A nanobody against a bacterial ParE-like toxin domain-containing protein

The nanobody covered a surface of this bacterial ParE-like toxin domain-containing protein where hydrophobic strand residues lay among arginines, an exposed glutamate and parts of the helices near both chain ends. All structures and outcomes described here were computed, and none was measured in an experiment.

Target sequence: MTSRTTERFRSAYANLPDQVRRRVREAYRRFRDNPRHPSLQFRQVHTARPIYSARVGLGYRALAVIEGELIIWFWIGTHAEYDRLLRSL

Starting nanobody: EVQLVESGGGLVQPGGSLTLSCAASGFTDEIFLMAWYRQAPGKKRELVAGIGLLGSTKYMDSVKGRFTISRDNAKNSVYLQMNSLRAEDTAVYYCAAWSPDNIPSDYWGQGTLVTVSS

A model of the two together, with the target as the first chain:
Amino acid sequence: MTSRTTERFRSAYANLPDQVRRRVREAYRRFRDNPRHPSLQFRQVHTARPIYSARVGLGYRALAVIEGELIIWFWIGTHAEYDRLLRSL
Amino acid sequence: EVQLVESGGGLVQPGGSLTLSCAASGFTDEIFLMAWYRQAPGKKRELVAGIGLLGSTKYMDSVKGRFTISRDNAKNSVYLQMNSLRAEDTAVYYCAAWSPDNIPSDYWGQGTLVTVSS
């Protein structure tokens, strides 16, 4: 699986608190080893589009789109922001 | 400014063919999904075909085998080759594009009319 990030994701990541950035790096390592790691709860969250959610910890979640072997991480934020975003999807 | 511009619509006889084109401009990131929708008078708009960044495709059942969607990523363009056209294919056809940076909204073109009539 080839992993990429968008500029929006990279900007959001850079603005995260240090503790959260560490948890993001840990979550990504777990994802690389096993995308089905239980702590990630990696699952599709949109019925028509291949949008996936992963749990990062500390009340944060990340979103990606998948096509074949390509995964593009495009969003990261708090659980509250995530809930609001999902209702608008 | 983001724009989607469709072309290629027109009048064609049953059994005929048309190629629809849509050029997208103004996007800052790659367009993940491009699609064609259609809407006949008095009916709901429906997805005809979609295509992903790597070329994976999806078609509505009634057009499978007759229509082919393709895209040219260098030009940010999507095409719909329509063969064996039938009267029920008559509709305004809309190009749509979706980038994950634009959630929740799609971008839409203005539409191009396809009429299949004797």

Residues are numbered sequentially along each chain, without an antibody numbering scheme. In the starting binder's CDR1, E30 formed a salt bridge with target R4, F32 lay against target P50, V65, E67 and I72, and L33 touched target R49. The CDR2 backbone from L53 to S56 hydrogen-bonded to target E67. In CDR3, W98, P100 and I103 covered hydrophobic target residues including I51, V65, F74 and L85. Each new design was made from the best design so far and compared with it.

The first design combined E30->D and D106->T, and predicted affinity stayed about level. The shorter D30 lost the salt bridge to target R4, while T106 replaced a salt bridge to target R49 with a hydrogen bond. Neither charge pair therefore seemed essential. The starting design remained the best so far.

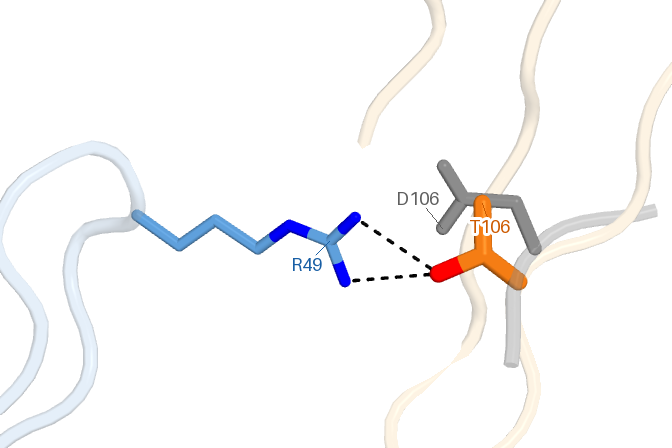
D106->T beside target R49, with the old side chain gray, the new one orange and target residues blue. These views use one predicted model apiece and draw its polar contacts as dashes; some don't hold up in repeat predictions, and the text doesn't count them.

With L53->H and D101->T, the nanobody was less likely to bind, by the model. The L53 backbone had bonded to target E67, and D101 had touched target T6 and made a backbone hydrogen bond to target R8. The variant could not be placed reliably on the target, so there were no new contacts to explain the loss. Both changes were dropped.

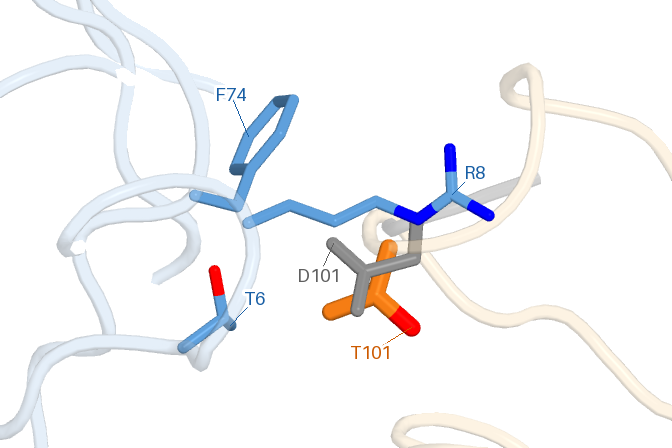
D101->T with target T6, R8 and F74.

The CDR3 changes P104->T and S105->A were expected to enhance affinity. P104 had rested on target S88, whereas T104 reached both S88 and L89. A105 grazed target R49, where serine had made no lasting contact. Elsewhere, binder D29 gained a salt bridge to target R8, W98 reached target F74, and I103 traded target L89 for W75. Removing the proline may have let the loop settle differently, although the two changes were not separated. This became the best design so far.

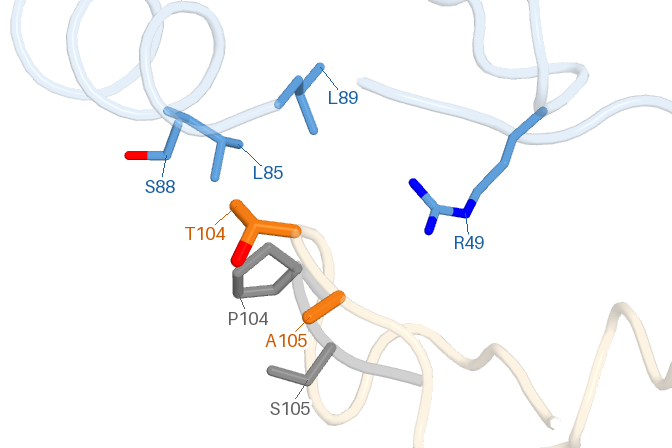
P104->T and S105->A with target R49, L85, S88 and L89.

Pairing G52->I with P100->N decreased predicted affinity sharply. G52 in CDR2 had only brushed target E67, while P100 in CDR3 had sat against the ring of target F74. No dependable arrangement of the complex emerged. A polar, more flexible asparagine could be a poor partner for that ring, or a branched isoleucine could strain CDR2. Neither was kept.

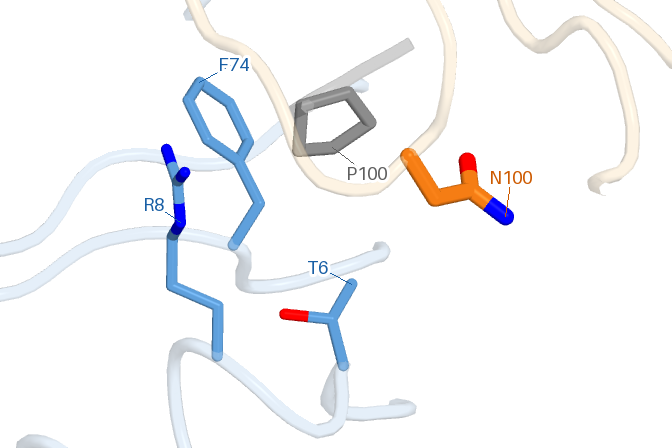
P100->N near target T6, R8 and F74.

G55->Q had essentially no predicted effect. Glutamine kept the backbone hydrogen bond that glycine had made to target E67, which suggested that this CDR2 position worked through its main chain. The change was not carried forward.

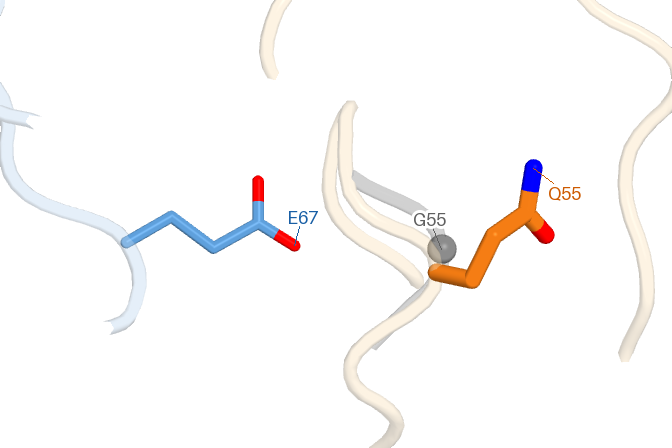
G55->Q beside target E67.

A design with D29->S and L53->M was expected to bind about as well as the best so far. S29 gave up the salt bridge to target R8, and M53 preserved the backbone bond to target E67. Binder F32 regained target P50, and D101 and I103 made backbone hydrogen bonds to target R8 and R49, respectively, perhaps offsetting the lost charge pair. D29 and L53 stayed.

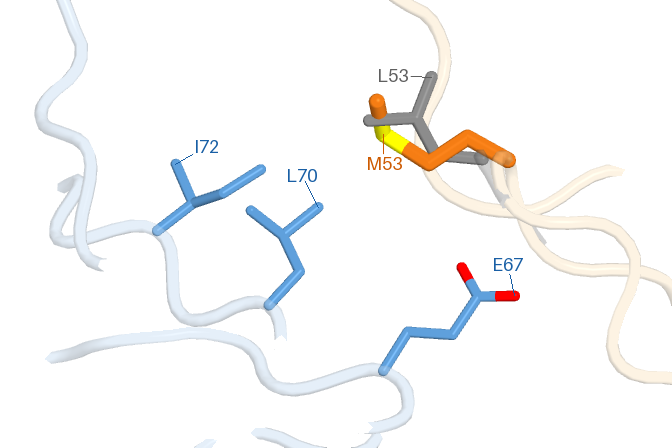
L53->M with target E67, L70 and I72.

For L54->K, the predicted effect was negative. Like leucine, lysine lay against target E67 and L70 and bonded to E67 through its backbone, so the contacts did not explain the result. It formed no salt bridge with the glutamate, and a charged side chain may simply have suited the hydrophobic L70 less well. Leucine was retained.

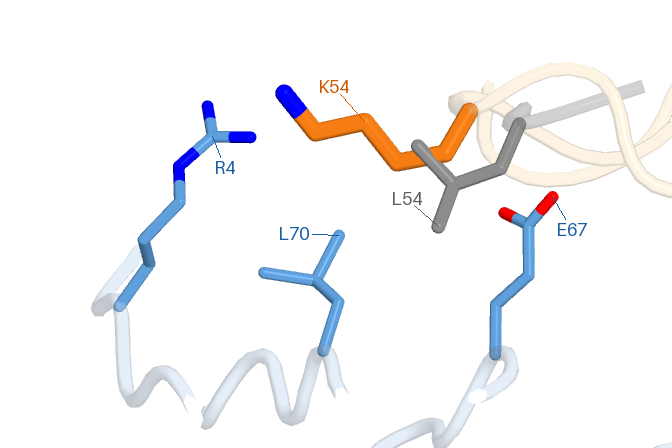
L54->K with target R4, E67 and L70.

F32->L together with L54->V increased predicted affinity. Both smaller side chains kept their partners: target V65 and I72 for L32, and target E67 and L70 for V54, including the backbone bond to E67. The visible difference was at binder D29, which exchanged its salt bridge to target R8 for contact with target T6 and E7 and a hydrogen bond to the E7 backbone. Less bulk may have let CDR1 sit closer to that part of the target, but neither change could be credited alone. Both entered the best design so far.

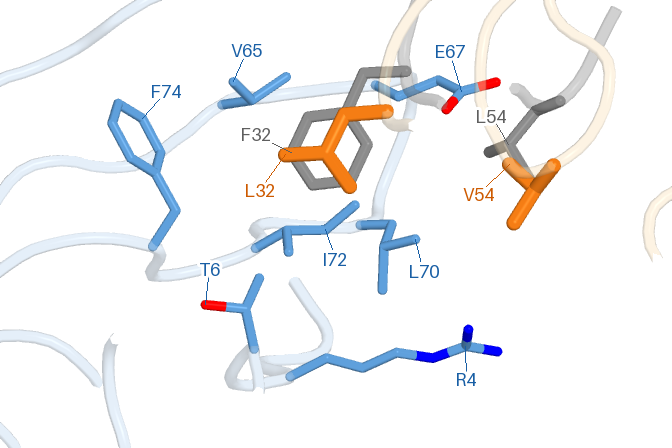
F32->L and L54->V among target R4, T6, V65, E67, L70, I72 and F74.

The design carrying W98->P and I103->Q was expected to be a much weaker binder. W98 had spanned target R49, I51, V65 and F74, whereas proline scarcely reached R49. I103 had nestled against target F74, W75 and L85, while glutamine lay against target R8. The loop found other contacts, including a salt bridge from D101 to target R8, but binder L33 lost target R49 and P100 lost target T6 and R8. The new polar contacts apparently could not replace the hydrophobic cover, and the design was set aside.

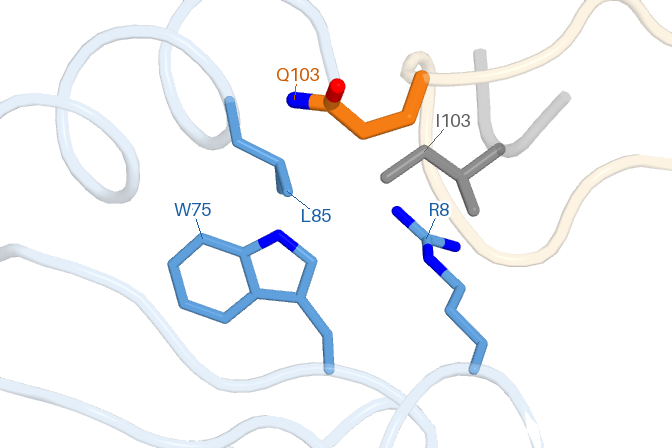
I103->Q with target R8, W75 and L85, the old binder laid onto the new pose.

D29->N and W98->L were expected to reduce affinity greatly. L98 still touched target R49 and I51 but fell short of V65 and F74. N29 merely skimmed target R8, losing the aspartate's contacts with target T6 and E7 and its hydrogen bonds to the E7 and R8 backbone. Binder L32 also shifted from target I72 to F74, and P100 lost target T6. Both the broad tryptophan ring and the aspartate's ability to accept backbone hydrogen bonds could have mattered. Neither change was adopted.

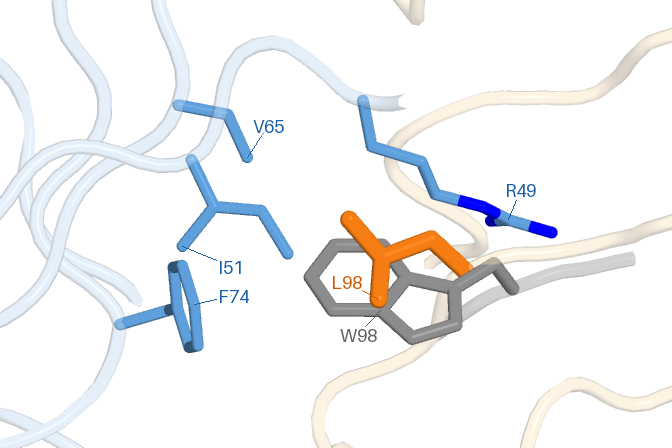
W98->L with target R49, I51, V65 and F74.

Combining the reversion V54->L with T104->A had a strongly negative predicted effect. L54 made the same contacts with target E67 and L70 as valine. A104 only grazed target S88 and L89, where threonine had rested firmly on S88, and binder D29 lost target T6. Looser packing at the end of the target's helix may have contributed, though these small differences hardly accounted for so large a drop. V54 and T104 remained.

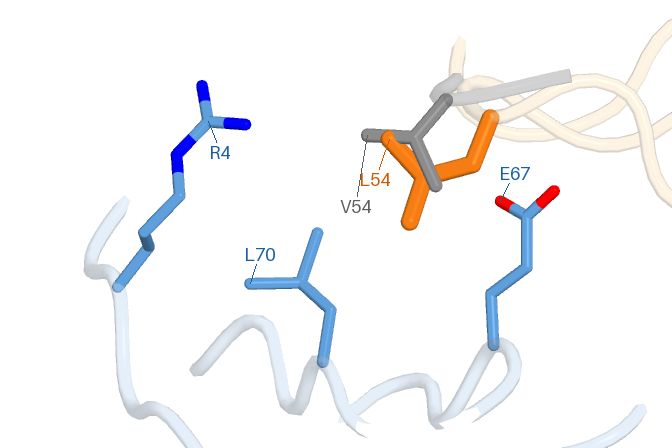
V54->L beside target R4, E67 and L70.

G52->I with P100->Y made the nanobody far less likely to bind, by the model. G52 had minimal contact with target E67, but P100 by now touched target T6, R8 and F74 and made a backbone hydrogen bond to R8. The variant's position on the target was too uncertain to interpret. Tyrosine may have been too large for the proline's site, but both P100 replacements had come with G52->I, so the cause stayed unresolved. The pair was discarded.

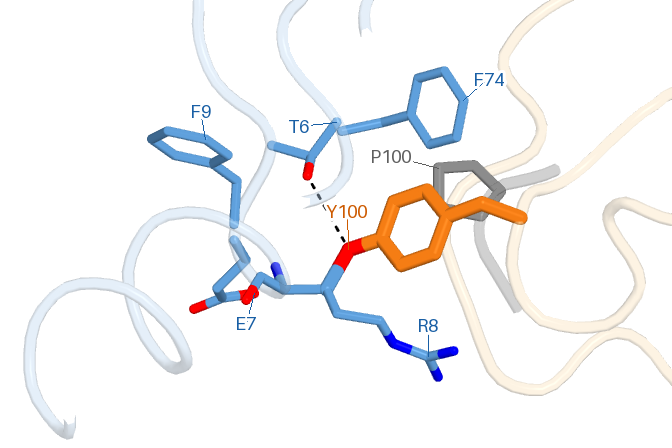
P100->Y among target T6, E7, R8, F9 and F74.

After L33->I and G55->K, predicted affinity was much the same. I33 lay against target R49 as leucine had, and K55 kept the backbone bond to target E67 without adding a salt bridge. Position 55 again seemed tolerant of a long side chain. The best design so far did not change.

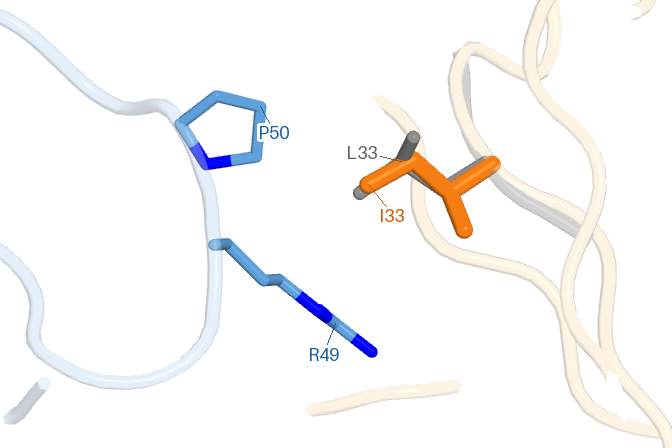
L33->I with target R49 and P50.

The single change G52->L had a positive predicted effect. Leucine packed against target E67, which glycine had hardly reached, and binder L32 gained contact with target F74. The new side chain probably filled spare room beside the glutamate. Bulk alone at position 52 was thus an unlikely explanation for the G52->I designs, leaving isoleucine's branching near the backbone or the loss of P100 as candidates. L52 joined the best design so far.

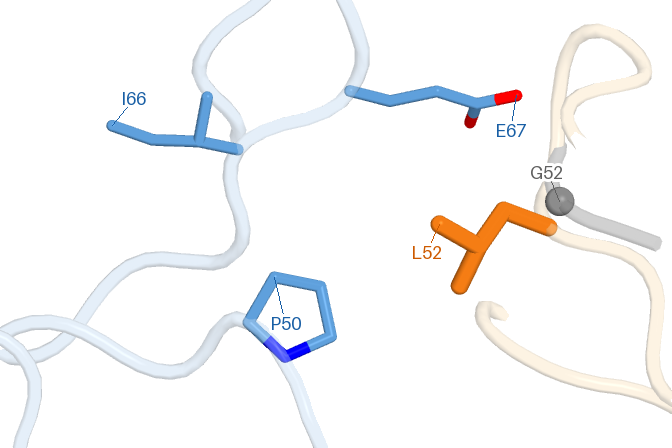
G52->L with target P50, I66 and E67.

With S56->Y, predicted affinity decreased steeply. Serine had touched target E67 and hydrogen-bonded to it through both backbone and side chain. Tyrosine kept the contact but lost both bonds, presumably because its ring put the hydroxyl too far out and displaced the backbone. S56 was retained.

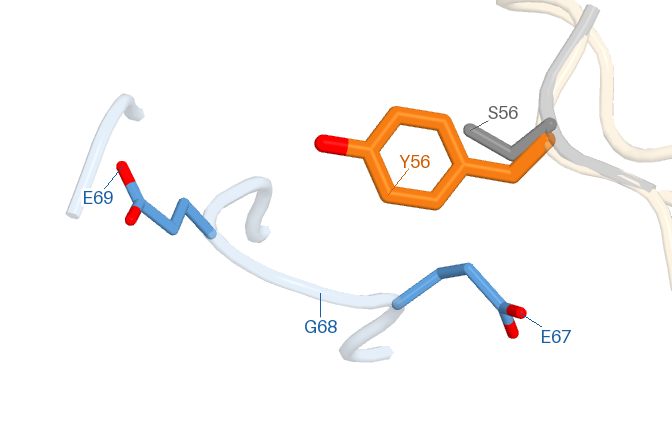
S56->Y with target E67, G68 and E69, the old binder laid onto the new pose.

Two reversions, V54->L and T104->P, left expected affinity about unchanged. L54 kept valine's contacts with target E67 and L70, and P104 touched target L85 and L89 as well as S88. Binder L52 gained target P50, while L53 lost target I72. Since V54->L was tolerated here, T104->A became the likelier cause of the earlier drop, although the presence of L52 made the comparison imperfect. Neither reversion was kept.

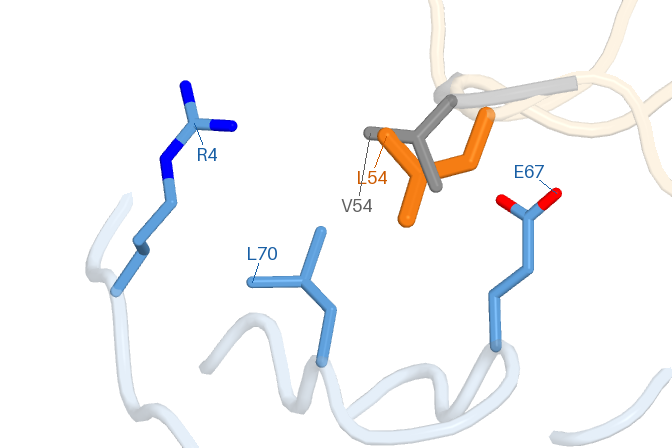
V54->L near target R4, E67 and L70.

The best design overall was the one that introduced G52->L, and it also carried F32->L, L54->V, P104->T and S105->A. It was expected to be a far stronger binder than the starting nanobody, and its interface was predicted with confidence.

Final sequence: EVQLVESGGGLVQPGGSLTLSCAASGFTDEILLMAWYRQAPGKKRELVAGILLVGSTKYMDSVKGRFTISRDNAKNSVYLQMNSLRAEDTAVYYCAAWSPDNITADYWGQGTLVTVSS

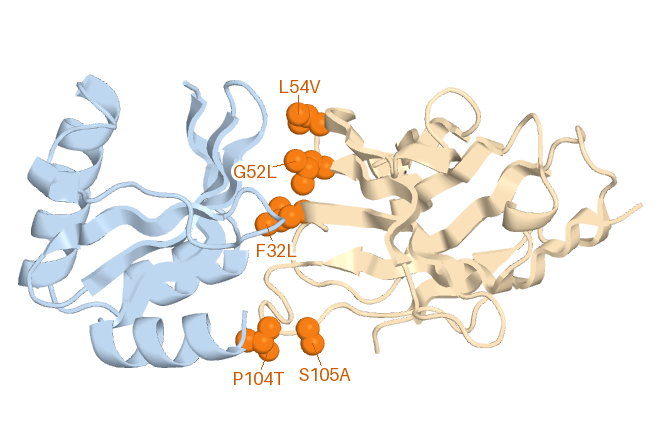
The final complex, with the target pale blue, the binder pale orange and side chains that differ from the start as orange spheres.

Overall, the predictions favored a binder that covered the target's hydrophobic patch and surrounded target E67 with hydrogen bonds. On the patch, this meant a broad aromatic W98 over target R49, I51, V65 and F74, a compact P100 by target T6, R8 and F74, an aliphatic I103 against target F74, W75 and L85, and leucine at 32 on target I72 and F74. Around target E67, they favored leucine at 52, a modest hydrophobic residue at 54, the small hydroxyl of S56 and an undisturbed backbone from 53 to 56. At the edges, the preferred designs had D29 bonding to the target backbone at E7 and R8, and threonine or proline at 104 against target S88.

Binder positions 33 and 55 tolerated the replacements tried, and the salt bridges from E30 and D106 appeared dispensable. The predictions argued directly against lysine at 54 and tyrosine at 56. On the less certain evidence of paired changes, they also discouraged shrinking W98, replacing P100, making I103 polar, placing isoleucine at 52 or alanine at 104, and combining L53->H with D101->T.